Designing a nanobody against a Streptomyces sulfurtransferase

The target is a rhodanese-related sulfurtransferase from an unclassified Streptomyces.

Target sequence: MSDAEPLLDWLQNWYAQQCDGDWEHEWGVKIATLDNPGWTIEIDLEETDLEEREYSLQGFSRSTQDWVRTWTAEKTFHAACGPGNLTEALALFRTWATTTAPWTGAEPETPNR

Starting nanobody, numbered sequentially rather than by an antibody scheme: QLQLVESGGGLVQAGGSLRLSCTASGSNYYMGWFRQGPGKEREFVAVINSGGTSTYYVDSVKGRFTISRDNAKNTLYLQMNSLKSEDTAVYYCAAFSIAGRRYTEYWGKGTRVTVSS

All structures and outcomes here are computed rather than measured, so real binding may differ.

1. The binder swap T53S would impair recognition of the target: true? Prediction: Not true; recognition is expected to stay about the same. Neither threonine nor serine makes lasting contact with the target from this spot in the second binding loop, which may be why losing a methyl group matters so little. The starting nanobody remains the best design so far.

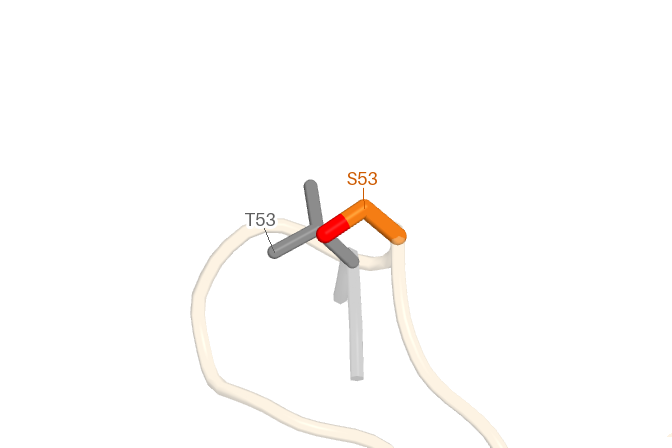
T53S, with the old side chain gray and the new one orange; target residues, blue in other close-ups, are too distant to be drawn. In every panel, a dashed line is a polar contact in that particular model; the text goes by what most predictions agree on, which may be fewer bonds.

2. Can you tell me whether V47E, Y56V, R101G and Y103E together affect binding? Prediction: They seem to: modelled binding weakens sharply, and the swaps are dropped. Beforehand, binder Y56 rests against target Y55 and T72, binder R101 hydrogen-bonds to target T33 and D35, and binder Y103 lies against target W67, R69 and A80. Binder V47 has no consistent partner. Afterwards, the nanobody cannot be placed reliably on the target. Losing several contacting side chains at once is a plausible cause, though their shares cannot be separated.

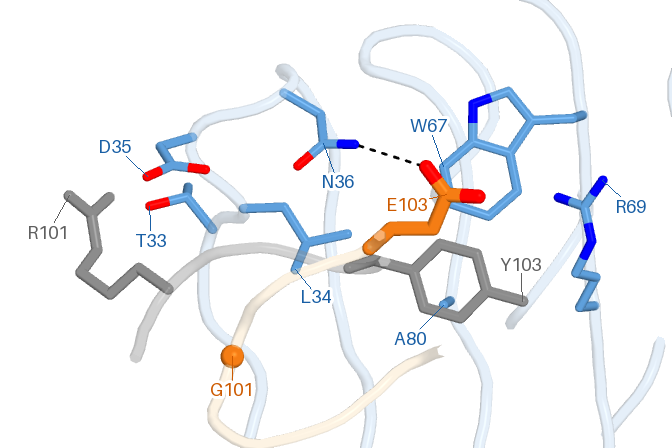
Y103E and R101G, with target T33, D35, N36, W67, R69 and A80.

3. Assume S50P is introduced. Is binding predicted to drop? Prediction: No, it is predicted to rise, and this candidate becomes the best design so far. Neither serine nor proline holds a contact with the target, so contacts do not explain the gain. Proline restricts the backbone and might steady the second binding loop in a useful shape.

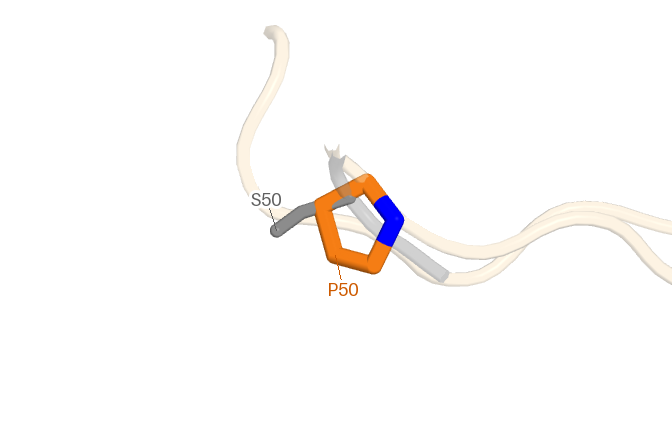
S50P, with no target residue near enough to be drawn.

4. What is the call on G100A with Y103V: keep, cut, or indifferent? Prediction: Cut; computed binding is far worse. Both positions lie in the binder's third binding loop, where G100 only grazes target D35 while Y103 spreads its ring across target W67, R69 and A80. The candidate has no dependable bound arrangement. Valine may be too short to cover that patch, although replacing a flexible glycine could also strain the loop.

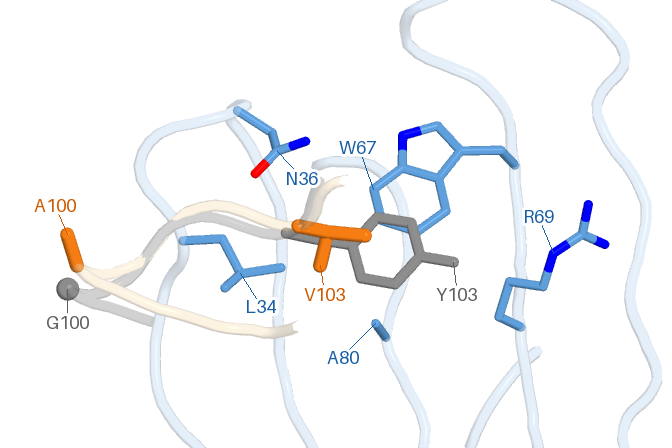
Y103V and G100A, with target L34, N36, W67, R69 and A80.

5. Is binding preserved in the candidate carrying T53N, R102L, Y103E and E105Y? Prediction: No, it is expected to fall steeply, so none is kept. Before the swaps, binder T53 brushes target E74, binder R102 meets target D35 and N36, and binder E105 forms a salt bridge with target R69. The swaps remove that acidic partner and put a charge where the ring of binder Y103 sat. Either change could be costly, but the new complex is too uncertain to read.

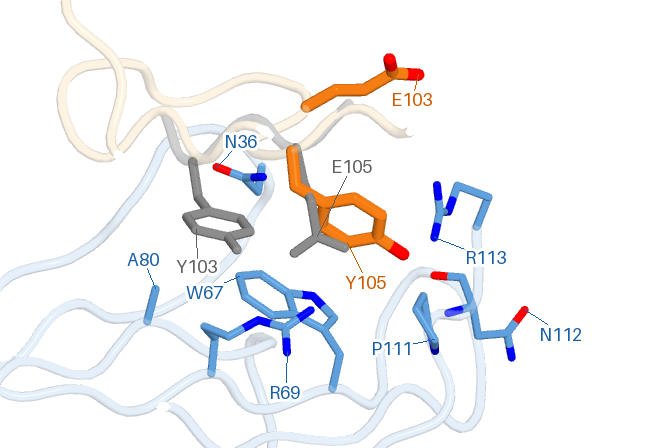
Y103E and E105Y overlaid on the earlier design's pose, with target residues including N36, W67, R69 and A80.

6. N49S with S97R would impair recognition of the target: true? Prediction: Not true; modelled recognition improves, and both swaps join S50P in the best design so far. Binder N49 hydrogen-bonds to target E74, a link the shorter serine gives up. Binder position 97 has no regular partner as either serine or arginine. The hydrogen bond therefore looks dispensable, but the contacts leave the improvement unexplained, and neither swap can take sole credit.

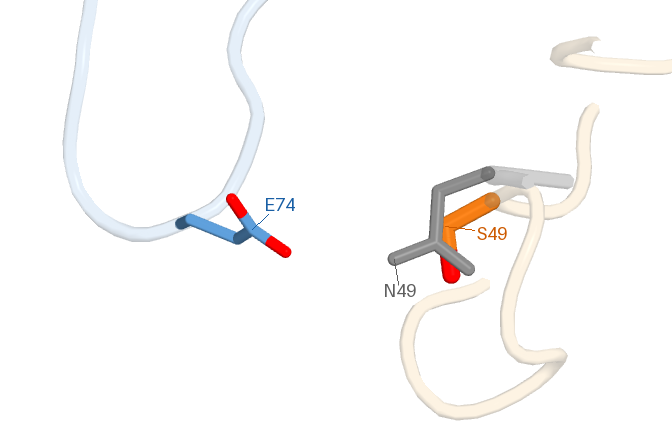
N49S, with target E74.

7. Can you tell me whether Y103R with E105W changes how the nanobody binds? Prediction: It seems to: predicted binding is much weaker, and the pair is discarded. In the best design so far, binder Y103 nestles against target W67, R69, W71 and A80, while binder E105 pairs with the charge of that same R69. No convincing placement emerges after the swaps. Bringing a positive side chain toward target R69 while removing its negative partner could well be unfavorable.

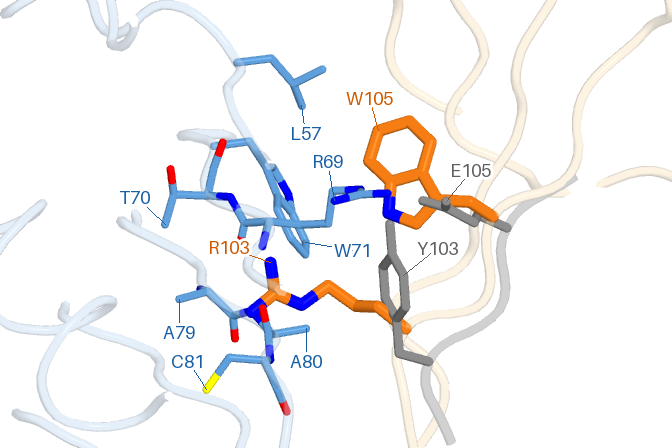
Y103R and E105W overlaid on the earlier design's pose, with target residues including L57, R69, W71 and A80.

8. Assume Y103I is introduced alone. Is binding predicted to drop? Prediction: Yes, and by a lot, so tyrosine stays. Isoleucine keeps the backbone hydrogen bond to target N36 and still meets target W67, but loses target R69, W71 and A80. Elsewhere, binder Y30 gains a hydrogen bond to target W71, and binder R101 stops pressing against target D35. Being hydrophobic is apparently not enough here; the patch seems to favor tyrosine's reach and flat face.

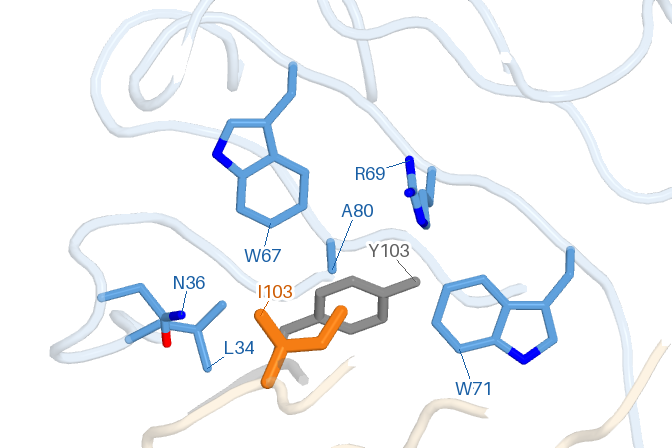
Y103I, with target L34, N36, W67, R69, W71 and A80.

9. What is the call on Y103T: keep, cut, or indifferent? Prediction: Cut; binding is expected to worsen greatly. Tyrosine spans target W67, R69, W71 and A80, whereas with threonine the nanobody's whole position becomes uncertain. A short, branched, polar side chain is probably a poor substitute for a ring lying among tryptophans and an arginine. This swap alone is enough to unsettle the modelled complex.

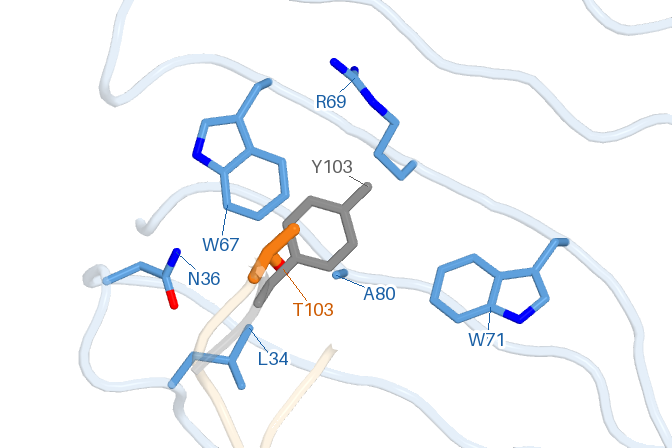
Y103T overlaid on the earlier design's pose, with target L34, N36, W67, R69, W71 and A80.

10. Is binding preserved with N28G, R97G, R102T and T104Y? Prediction: Preserved and improved in the model, making this the best design so far. Binder R102 has a salt bridge and a hydrogen bond to target D35 and leans on target N36; threonine only skims target L34, D35 and N36. Binder positions 28, 97 and 104 make no persistent contact before or after. The arginine's interactions thus appear expendable in this combination. The gain is not evident from the contacts and belongs to the swaps as a group.

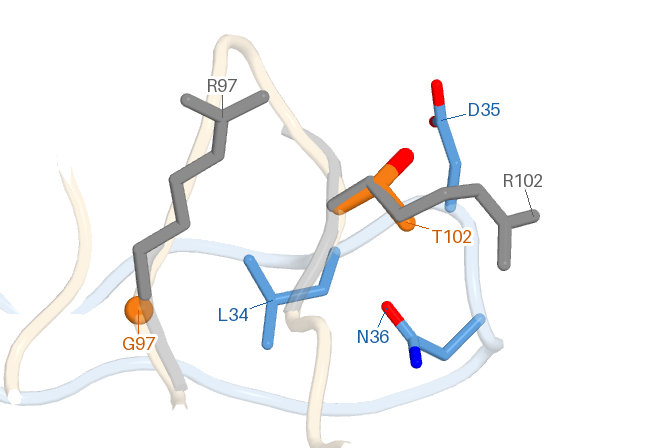
R102T and R97G, with target L34, D35 and N36.

11. Y103H would impair recognition of the target: true? Prediction: True; computed recognition is severely impaired, and the swap is rejected. Histidine retains the backbone hydrogen bond to target N36 and the contacts with target W67, R69 and A80. However, it no longer reaches target W71, and the nanobody shifts. Even an aromatic replacement falls short, perhaps because this ring is smaller and more polar.

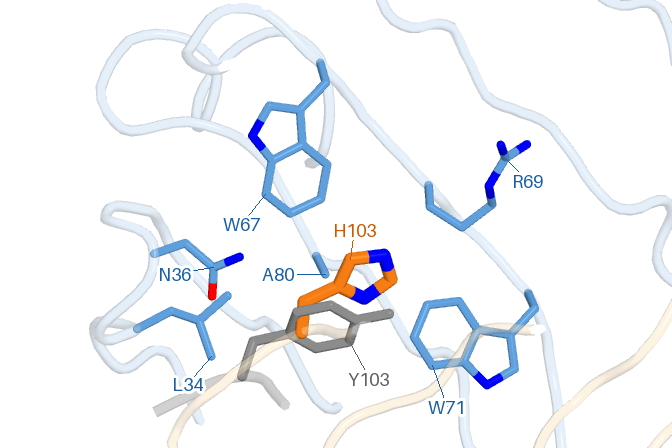
Y103H, with target L34, N36, W67, R69, W71 and A80.

12. Can you tell me whether Y30A, Y56M, F96V and T102N affect binding? Prediction: They seem to: modelled binding weakens drastically, and the best design so far stands. The swaps remove the rings of binder Y30 from target W71 and A73, binder Y56 from target E54 and Y55, and binder F96 from target L57 and W71. Binder T102 has only glancing contacts to lose. The candidate finds no trustworthy fit, plausibly because so much aromatic surface disappears together.

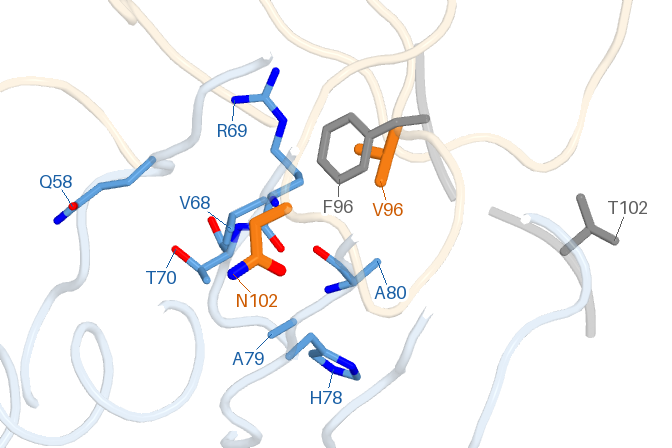
T102N and F96V overlaid on the earlier design's pose, with target residues including Q58, R69, H78 and A80.

13. Assume S54K, Y56M, T102Q and E105Q are introduced. Is binding predicted to drop? Prediction: Yes, heavily, so the swaps are set aside. Binder position 54 has no stable contact either way. Binder M56 keeps target Y55 but trades target E54 for S56, and binder Q102 gains a hydrogen bond to target N36. Meanwhile, the neutral binder Q105 cannot form the salt bridge with target R69 and hardly reaches it. That lost charge pair and the missing ring at binder position 56 are both reasonable suspects, though neither is tested alone.

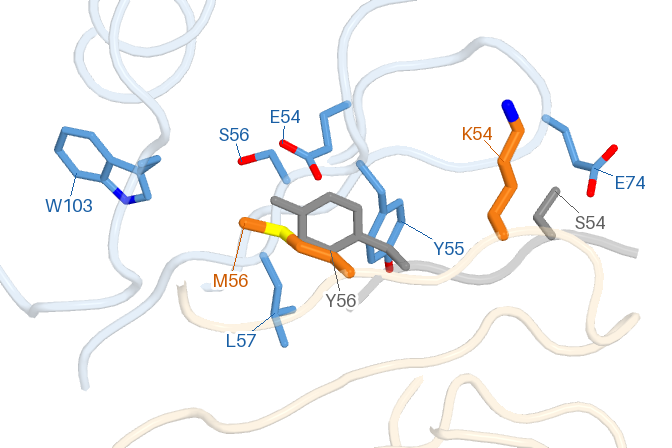
Y56M and S54K, with target residues including E54, Y55, S56 and L57.

14. What is the call on Y30L with R101V: keep, cut, or indifferent? Prediction: Cut; expected binding is far poorer. Binder Y30 sits against target W71 and A73. Binder R101 hydrogen-bonds to target T33 and holds target D35 through both a salt bridge and a backbone hydrogen bond. Leucine lacks the flat ring, and valine has neither arginine's charge nor its reach. Either loss may explain why the candidate's bound position is unresolved.

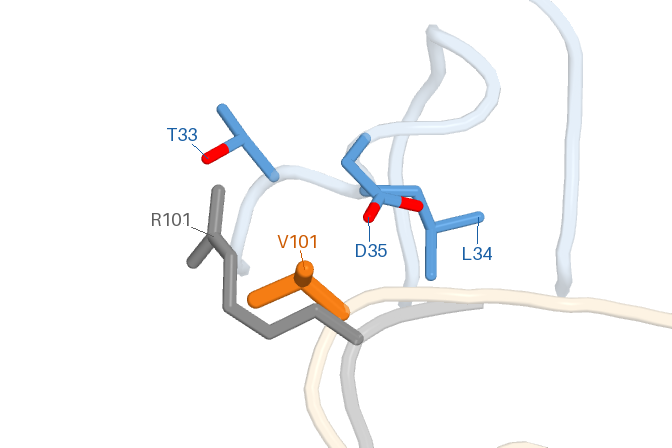
R101V, with target T33, L34 and D35.

15. Is binding preserved in the F96V candidate? Prediction: No, it is predicted to be greatly reduced, so phenylalanine stays. Binder F96, at the start of the third binding loop, lies against target L57 and W71. Valine maintains neither contact, and the nanobody moves on the target. These nonpolar residues probably need a larger side chain to bridge them.

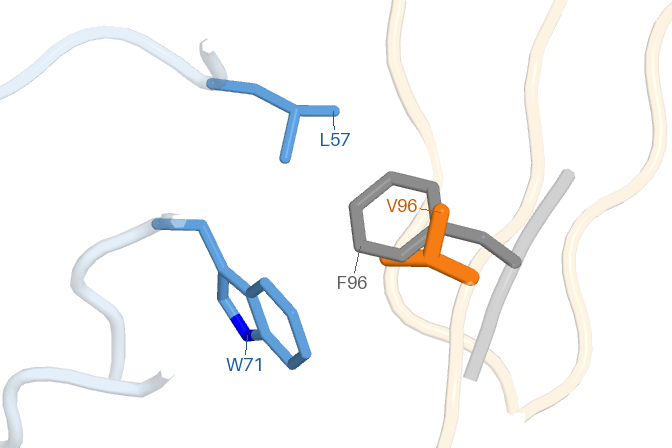
F96V, with target L57 and W71.

16. S54Y with Y103Q would impair recognition of the target: true? Prediction: True; modelled recognition falls sharply, and neither swap is carried forward. Binder S54 has no regular partner, while binder Y103 covers target W67, R69, W71 and A80. The candidate cannot be positioned with confidence. Given the single swaps at binder position 103, trading the ring for a flexible amide is the likelier cause, though S54Y may contribute.

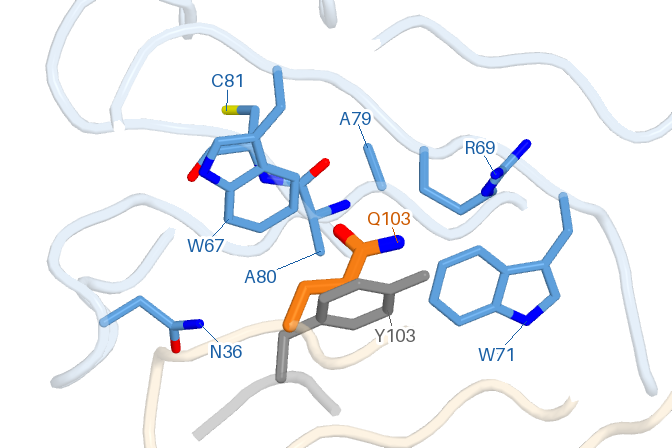
Y103Q overlaid on the earlier design's pose, with target residues including N36, W67, R69, W71 and A80.

The best design overall is candidate 10, which differs from the start by N28G, N49S, S50P, S97G (by way of arginine), R102T and T104Y. It is predicted to bind far better than the starting nanobody, with moderate confidence in its interface.

Final sequence: QLQLVESGGGLVQAGGSLRLSCTASGSGYYMGWFRQGPGKEREFVAVISPGGTSTYYVDSVKGRFTISRDNAKNTLYLQMNSLKSEDTAVYYCAAFGIAGRTYYEYWGKGTRVTVSS

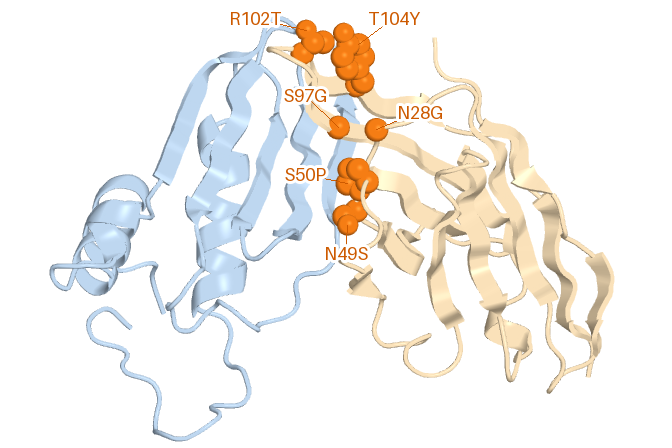
The final complex, with the target pale blue, the binder pale orange and side chains that differ from the start as orange spheres.

What does this target want from a binder? The predictions most clearly favor tyrosine at binder position 103, against target W67, R69, W71 and A80, and phenylalanine at binder position 96, against target L57 and W71. With support only from combined swaps, they also favor rings at binder Y30 and Y56, a positive binder R101 facing target D35, and a negative binder E105 facing target R69. In the final model, binder F34, F44 and V47 add nonpolar contact with target L57, and binder I98 with target W71. Binder K62 pairs with target E54, which also has the like-charged binder D59 nearby.

The predicted gains come from changes around this core, and none of the new side chains makes a firm target contact. The predictions favor exploring such peripheral positions while avoiding smaller or charged replacements for binder Y103, shrinking binder F96 and, less certainly, removing the charges of binder R101 and E105.